The chemical problem at this site is how to grip a surface made mostly of loops and charged side chains. Lysines and arginines lie among acidic residues, glycines leave stretches of backbone exposed, and only a few side chains are hydrophobic. A partner has to make up for the water it displaces from all those polar groups. The target is the Divergent AAA domain protein from Segatella copri, and the binder is a helical minibinder of 94 residues. Every structure and outcome described here is computed, and none rests on a binding measurement.

Target sequence: MDIKKYIGETTEYDKKQEVERRKVKSWLKSVSAFANGTGGCLIFGIADNDTVVGLEDAKGDSEFISQKIKERIDPLPQTLIKIEDIDGKEVLLLHVLAGDDTPYYYIGDGMLETYVRIGNESVVAEATEHK

Starting binder sequence: SEEERRRRERREYERMKEKLERLREENREDREEYERELEEAQRMLEEGEDSPEDREALREAQAELSELLADLEQERVAFTLWIREMERRIAEVQ

This is the structural model for those sequences.
């Protein structure tokens, strides 16, 4: 699969096989990182080797993603969700725009953590107790 | 102006407090769900003579649920303390 065809040649991205519903930090950290940087796209339904796996309930996943961003990311980033049919399977593209109100924090268990992109990974740039 | 700064700070603390209260409620709901799942897994282990593979899968699920519950407990304590700190800061800002 040529990911760049769906998201653009210069768009940073992360691949996820599924929308993690229990350990949500695993993908929310990239929402923070993309908003703090130049934007990017989280692609759900694709394996690490670019095999399209698809999502069982892309619409439900879209609703869940929107709710978790509102709950866990502060301030609220601008996002756009698209569900694409690729190879007969649904793939969810979560576009996160570069934010105007940096830093964008993930609200953890007593910590506000801000993330940045380093290479293809979203890494903590700062963690602070209580804002 | 000083008054505008105080009002902005109070609104920020109130917004964060509201988010934390919602997160604490979601934490409670998740905890109840995982506790129910953990109890179900234990019941299945006690009732059945499942294959060794099925029993191993149940034990692995229990271990994962126990880890998730421990994480949720840490969150619950943190959110409770954080909410109290926001309340304190709101009271300080006139």
């Amino acid at each position: 699969m040529d990911i760049k065809k769906y998201i653009g040649e210069t768009t940073e991205y992360d691949k996820k096989q599924e929308v993690e519903r229990r350990k949500v930090k695993s993908w929310l950290k990239s929402v923070s990182a993309f908003a703090n940087g130049t934007g990017g796209c989280l692609i759900f339904g694709i394996a690490d080797n670019d095999t399209v796996v698809g999502l069982e309930d892309a619409k439900g996943d879209s609703e869940f993603i929107s709710q978790k961003i509102k709950e866990r990311i502060d301030p609220l980033p601008q996002t756009l969700i698209k569900i694409e049919d690729i190879d007969g399977k649904e793939v969810l593209l979560l576009h996160v725009l570069a934010g105007d109100d940096t830093p964008y924090y993930y609200i953890g268990d007593g910590m506000l953590e801000t993330y940045v992109r380093i290479g293809n990974e979203s890494v903590v740039a700062e963690a602070t107790e209580h804002k | 102006s000083e008054e505008e700064r105080r009002r902005r700070e109070r609104r920020e603390y109130e917004r964060m407090k509201e988010k934390l209260e919602r997160l604490r409620e979601e934490n409670r709901e998740d905890r109840e769900e995982y506790e129910r799942e953990l109890e179900e897994a234990q019941r299945m282990l006690e009732e059945g003579e499942d294959s060794p593979e099925d029993r191993e899968a149940l034990r692995e699920a229990q271990a994962e649920l126990s880890e998730l519950l421990a994480d949720l407990e840490q969150e619950r304590v943190a959110f409770t303390l954080w909410i109290r700190e926001m309340e304190r800061r709101i009271a300080e800002v006139q």

The starting design has no reliable predicted placement on the target. Each new design carries one binder mutation, made in the best design so far and compared with it.

Val93 to Thr, near the end of the binder's second helix, ranks better. The mutation swaps a methyl group for a hydroxyl and keeps the branched shape. Thr93 makes no lasting contact with the target, and the starting design offers no dependable pose for comparison, so the contacts cannot explain the gain. Thr93 is carried forward.

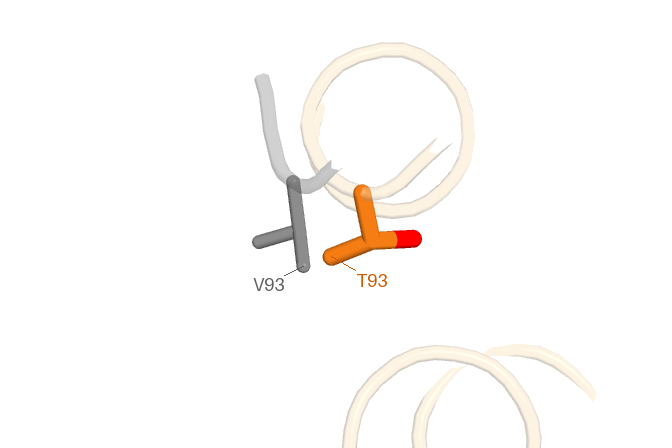
Val93 to Thr, with the old side chain in gray and the new one in orange; target residues, blue in these close-ups, are too distant to appear here. In every panel, a dashed line is a polar contact in that particular model; the text counts only contacts that most of the models share.

Phe79 to Ser, also in the second helix, is predicted to bind far worse. The phenylalanine only grazes the target's Arg72 and Gly108, yet with serine the binder can no longer be placed with confidence. A flat ring can lie against the backbone that a glycine leaves uncovered, and it may supply more support than such light contact suggests.

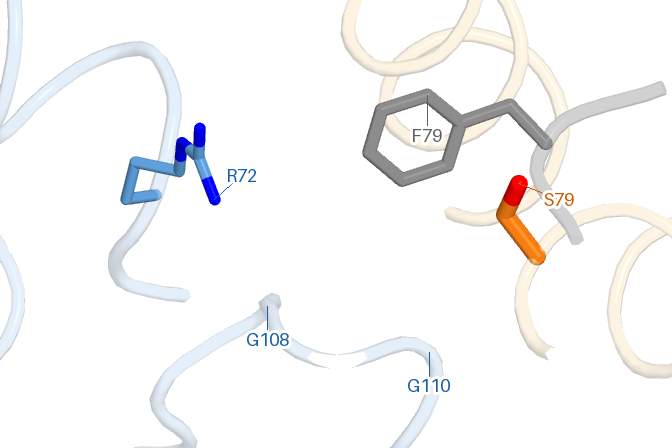
Phe79 to Ser, with target residues Arg72, Gly108 and Gly110.

With Phe79 to Leu, the design ranks far worse. Leucine keeps a sizeable hydrophobic group at the position that brushes the target's Arg72 and Gly108, but the pose again becomes uncertain. Hydrophobicity alone is evidently insufficient, and I would infer that the ring's shape or reach matters. Phe79 stays.

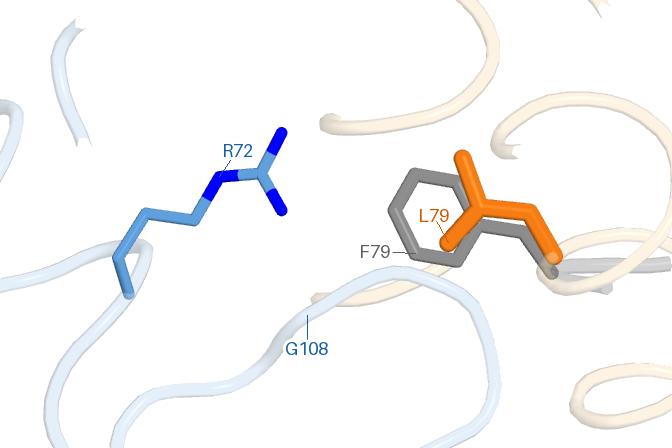
Phe79 to Leu, beside the target's Arg72 and Gly108.

Lys19 to Gln, in the binder's first helix, is expected to hurt badly. The lysine forms a salt bridge with the target's Asp74 and donates hydrogen bonds to the backbone of Lys70 and Ile73. Glutamine can also donate hydrogen bonds, but it is shorter and neutral, and no convincing pose remains. This cluster of oxygens probably suits a positive ammonium group.

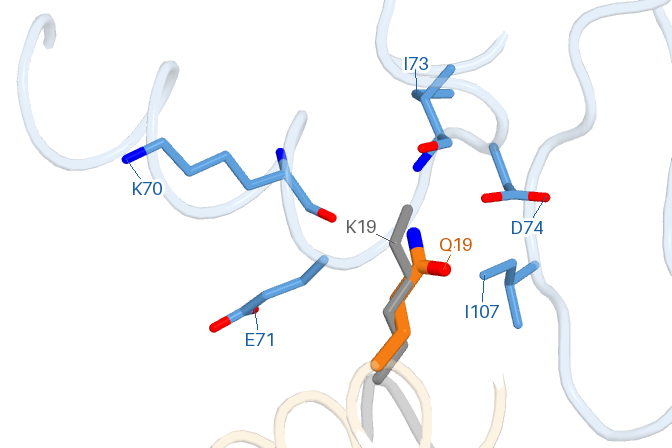
Lys19 to Gln, laid onto the earlier design's pose, with target residues Lys70, Glu71, Ile73, Asp74 and Ile107.

Lys19 to Asn likewise ranks far worse. Asparagine has even less reach toward the target backbone at Lys70 and Ile73, and no charge to pair with Asp74. The binder again has no settled position, consistent with a neutral amide being a poor substitute here, and Lys19 is retained.

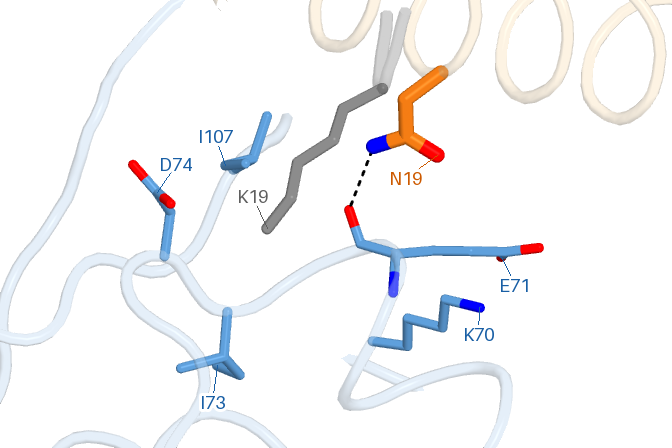
Lys19 to Asn, near the target's Lys70, Glu71, Ile73, Asp74 and Ile107.

The design with Glu75 to Asn, in the second helix, is predicted to bind far better. The glutamate pairs with the target's Arg72, but it also lies against Asp109, putting acid beside acid. Asparagine keeps the contact with Asp109 without the negative charge, and the binder's Glu26 now forms a salt bridge with Arg72. Relief of repulsion, with another partner available for the arginine, is a plausible explanation.

The surroundings adjust too. The binder's Ala78 moves its contact from the target's Asp109 to Gly110, and Phe79 settles against Gly108. On the first helix, Met16 loses contact with the target's Ile107, while Arg15 is no longer close to the like charge of the target's Lys131. Asn75 joins Thr93 in the best design so far.

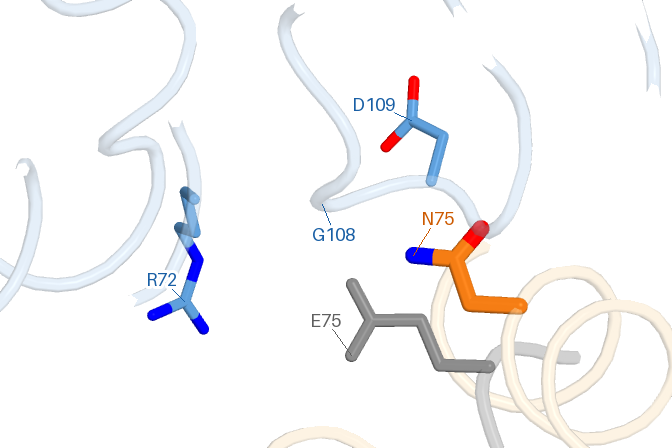
Glu75 to Asn, with target residues Arg72, Gly108 and Asp109.

Glu64 to Asp, earlier in the second helix, ranks far worse. The glutamate makes only a glancing contact with the target's Lys23, and aspartate preserves its charge, yet the predicted pose becomes unreliable. So light a contact hardly explains this. Aspartate's shorter reach or its poorer fit in helices might contribute.

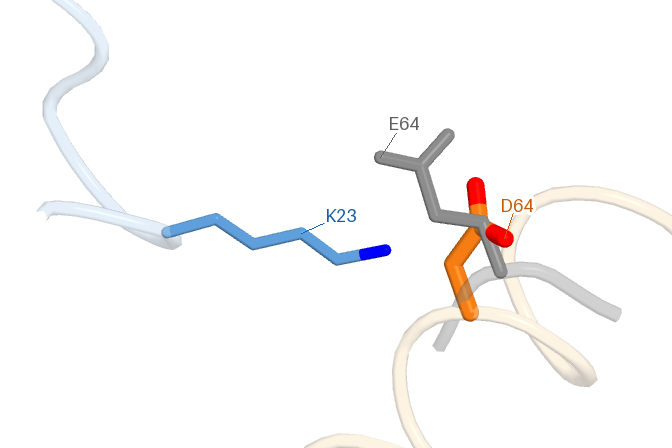
Glu64 to Asp, beside the target's Lys23.

Gln42 to Arg, in the first helix, is expected to hurt a great deal. The mutation adds a positive charge, but neither side chain has a persistent contact with the target. The interface contacts leave this result unexplained, and Gln42 is kept.

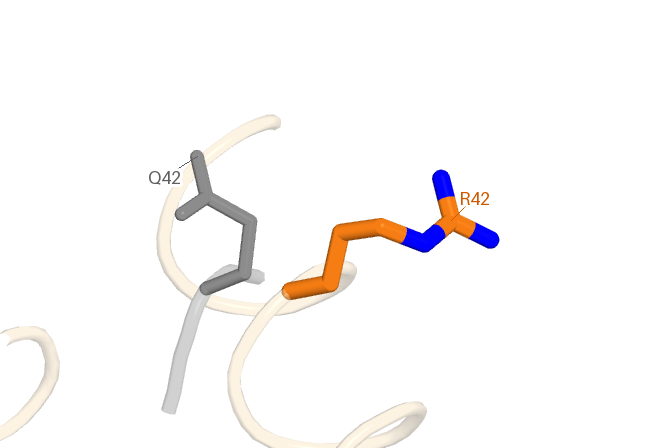
Gln42 to Arg, with no target residue near enough to draw.

Ala78 to Asn, in the second helix, leaves the ranking about the same. Asparagine keeps the alanine's packing against the target's Gly110 and adds a hydrogen bond to the backbone of Asp109. Meanwhile the binder's Lys19 loses its hydrogen bond to the backbone of the target's Lys70. The changes may offset one another, and a new hydrogen bond often gains little when it replaces one to water. Ala78 stays.

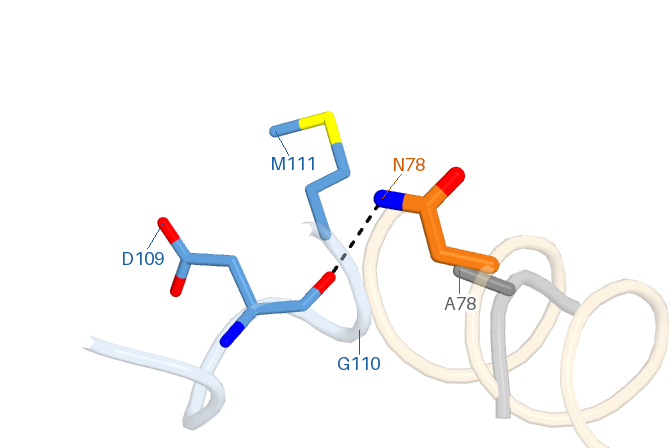
Ala78 to Asn, with the target's Asp109, Gly110 and Met111.

Asn75 to Lys is predicted to bind far worse. The asparagine rests on the target's Asp109, so a positive charge might seem a natural partner, but the lysine design has no trustworthy pose. The target's Arg72, which paired with the original glutamate, is also in this neighborhood. A compact, neutral side chain may fit between these opposite charges more easily than a long one of either sign.

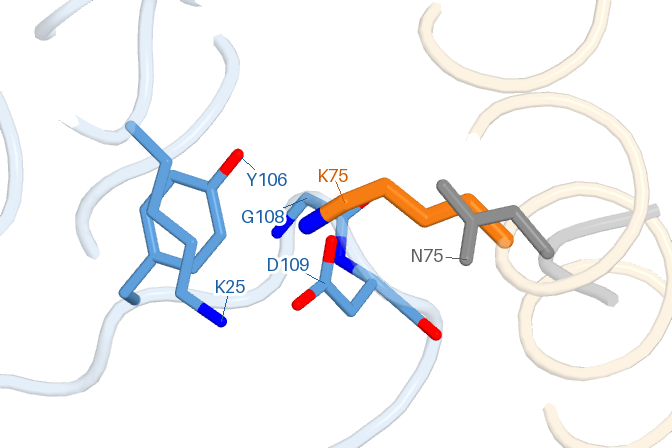
Asn75 to Lys, laid onto the earlier design's pose, with target residues Lys25, Tyr106, Gly108 and Asp109.

For Lys19 to Arg, the predicted binding is far worse. At this stage the lysine packs against the target's Ile107, as well as pairing with Asp74 and bonding to the backbone of Lys70 and Ile73. Arginine preserves the charge, but the binder's placement becomes doubtful. Taken with glutamine and asparagine, this suggests that the site needs both positive charge and lysine's geometry, with a small tip that fits where a broad guanidinium group may not.

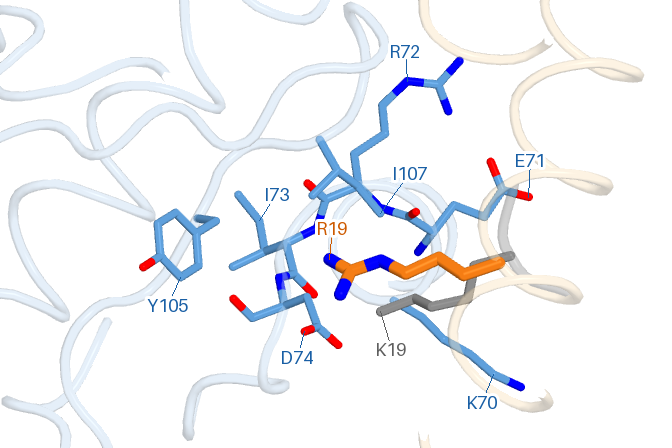
Lys19 to Arg, laid onto the earlier design's pose, among target residues including Lys70, Ile73, Asp74 and Ile107.

Leu81 to Arg, in the second helix, ranks better. Both side chains only brush the target's His130, so no new contact accounts for the improvement. A charged side chain may simply be more comfortable than leucine at the watery rim of the interface, though that is conjecture. The best design so far now carries Asn75, Arg81 and Thr93.

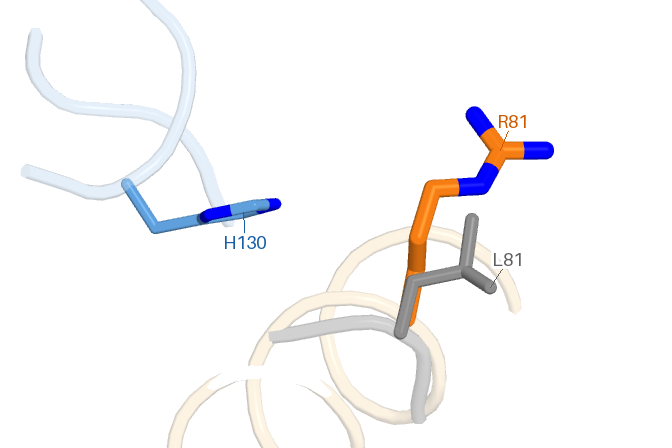
Leu81 to Arg, beside the target's His130.

Trp82 to Ala, at the next position along, is predicted to bind about equally well. The tryptophan spreads across the target's Ile107, Gly110, Met111, Leu112 and His130, and of these alanine touches only Leu112. The binder also loses Glu85's packing on the target's His130 and Glu33's salt bridge with the target's Arg22.

However, the binder's Met16 now reaches the target's Leu112, and the binder's Leu20 packs against both Ile107 and Leu112. These hydrophobic side chains appear to compensate for the missing ring, which shows why extensive contact need not make a residue indispensable. With no clear gain, Trp82 remains.

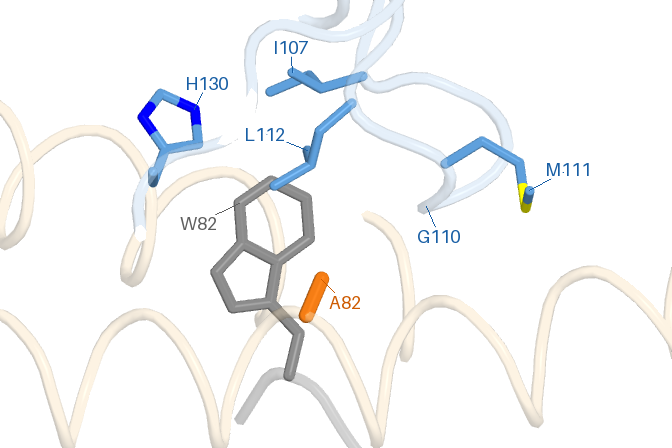
Trp82 to Ala, with target residues Ile107, Gly110, Met111, Leu112 and His130.

Ser66 to Ile, in the second helix, makes little difference to the ranking. A small polar side chain becomes a larger hydrophobic one, but neither engages the target in a sustained way. The position seems to tolerate the exchange without benefiting, and Ser66 is kept.

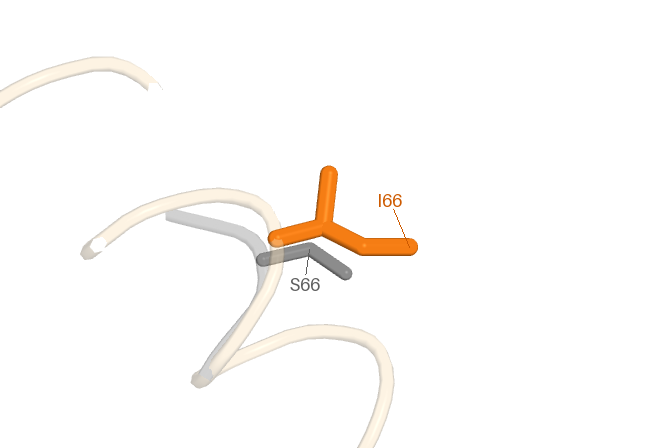
Ser66 to Ile, with no target residue close enough to show.

Glu29 to Arg, in the first helix, is expected to hurt severely. The glutamate has no regular partner on the target, yet reversing its charge leaves the binder without a dependable pose. Direct contacts do not explain this. The mutation might disturb charge pairing within the helix, or weaken longer-range attraction to the target's basic residues.

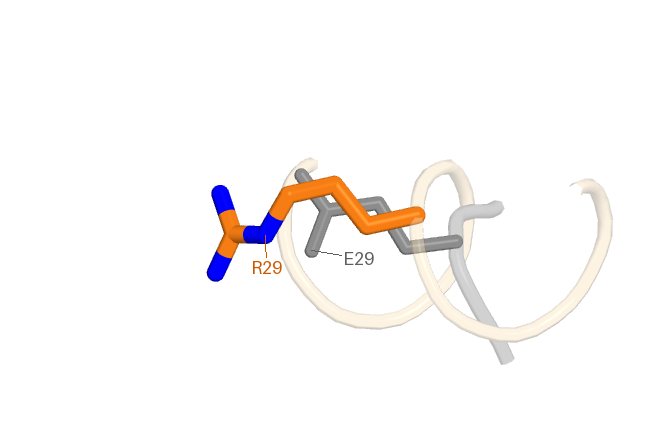
Glu29 to Arg, with no target residue within drawing distance.

The design with Glu37 to Gln, further along the first helix, ranks far worse. The glutamate forms a salt bridge with the target's Arg22. Glutamine has nearly the same size and shape but no charge, and with it the pose is no longer secure. That close comparison points to the negative charge as the useful feature, and Glu37 stays.

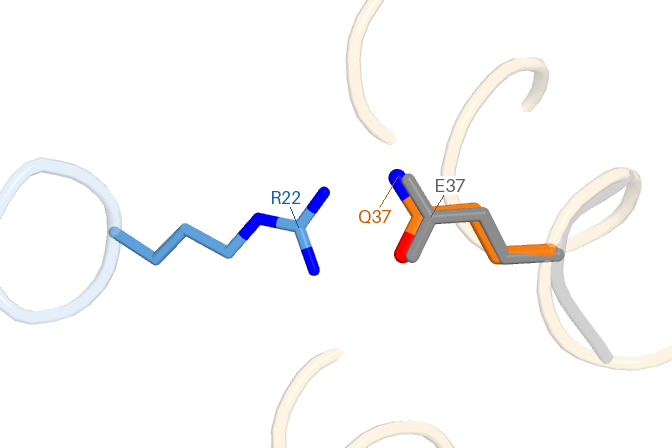
Glu37 to Gln, laid onto the earlier design's pose, beside the target's Arg22.

Glu64 to Met is predicted to bind far worse. The glutamate's faint contact with the target's Lys23 disappears, and methionine finds no steady replacement. The binder shifts on the target, and its Arg15 loses a salt bridge with the target's Asp74. Aspartate keeps the charge and methionine roughly keeps the length, so this position may need both, although its slight contact remains a thin explanation for such large effects.

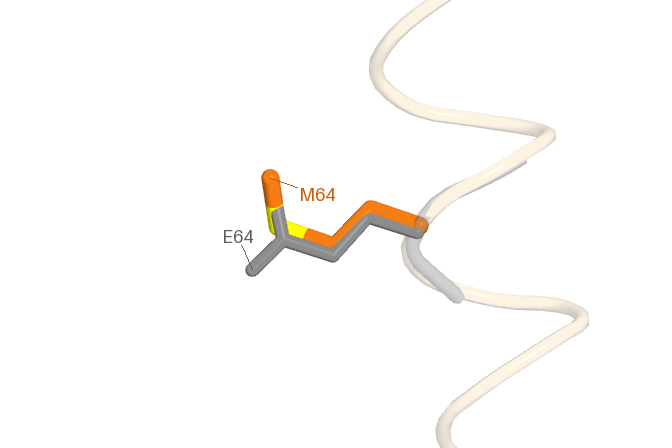
Glu64 to Met, with the old binder laid onto the new pose and no target residue close enough to draw.

Asn75 to Lys, this time with Arg81 present in the binder, again ranks far worse. The asparagine's packing against the target's Asp109 gives way to a complex with no well-defined pose. The agreement between the two backgrounds supports the inference that a long, charged side chain is unsuitable here.

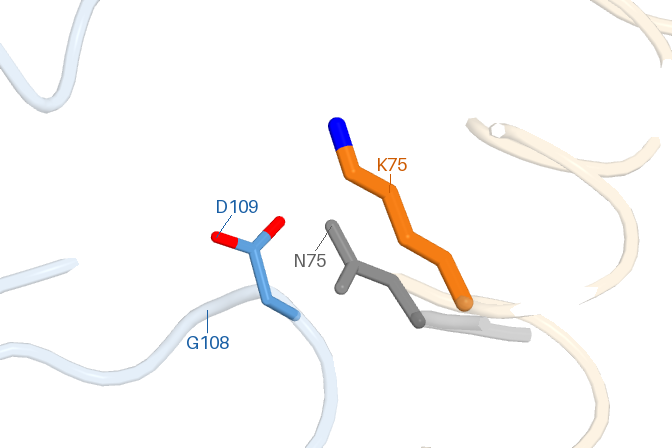
Asn75 to Lys, with the target's Gly108 and Asp109.

Phe79 to Gln is expected to hurt greatly. The ring now lies against the target's Gly108 and Gly110, and with a flexible polar side chain in its place the binder cannot be positioned reliably. Serine, leucine and glutamine differ widely, yet all rank far below phenylalanine. The simplest reading is that this glycine-rich loop favors a broad, flat surface.

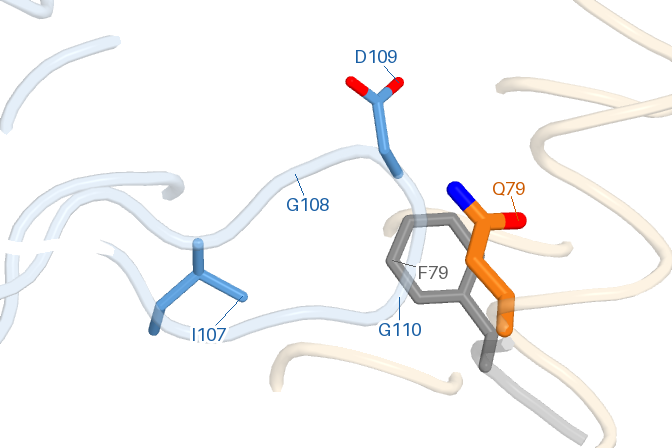
Phe79 to Gln, with target residues Ile107, Gly108, Asp109 and Gly110.

The best design overall combines Val93 to Thr, Glu75 to Asn and Leu81 to Arg. It ranks far better than the starting design, and its interface is predicted with confidence.

Final binder sequence: SEEERRRRERREYERMKEKLERLREENREDREEYERELEEAQRMLEEGEDSPEDREALREAQAELSELLADLEQNRVAFTRWIREMERRIAETQ

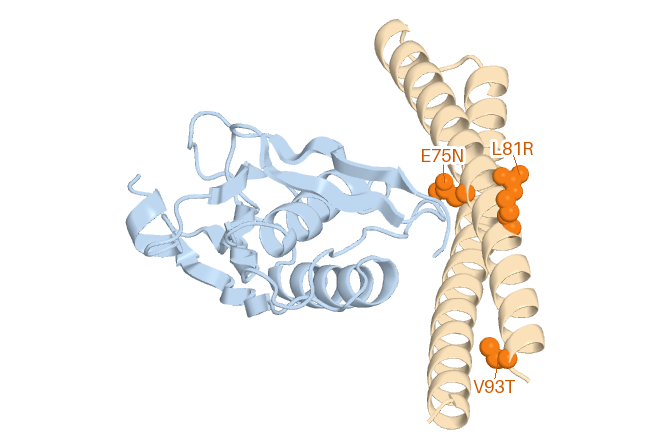
The whole final complex, with the target in pale blue, the binder in pale orange and the side chains that differ from the start as orange spheres.

For this target, the predictions favor a first helix that presents well-placed charges. Binder position 19 needs lysine, which in the final model pairs with the target's Asp74 and packs on Ile107; glutamine, asparagine and even arginine are disfavored. The binder's Arg15 and Met16 also meet Asp74, and its Leu23 lies against the target's Arg72 and Ile107. The binder's Glu26 pairs with the target's Lys68 and Arg72, despite the nearby like charge of Glu71. The target's Arg22 is met by the binder's Glu33, Tyr34 and Glu37, and position 37 should stay acidic. Among these supporting residues, Arg15, Met16, Leu23, Glu26, Glu33 and Tyr34 are untested by mutation, so their roles rest on the modelled contacts alone.

On the second helix, the predictions favor a close fit to the target loop running from Ile107 to Leu112. That means compact, neutral asparagine at binder position 75 against Asp109, avoiding glutamate and lysine, and an aromatic ring at 79 over Gly108 and Gly110. Position 78 accepts alanine or asparagine. The binder's Trp82 covers the hydrophobic patch around Ile107 and Leu112, though other binder side chains seem able to take over that job. At the edges, the binder's Leu68 and Glu85 rest against the target's Lys23 and His130, respectively.

The predictions also favor Arg81 and Thr93 in the binder, and argue against aspartate or methionine at 64 and arginine at 29 or 42. These positions touch the target little or not at all, so distance from the interface is no guarantee that a mutation will be neutral.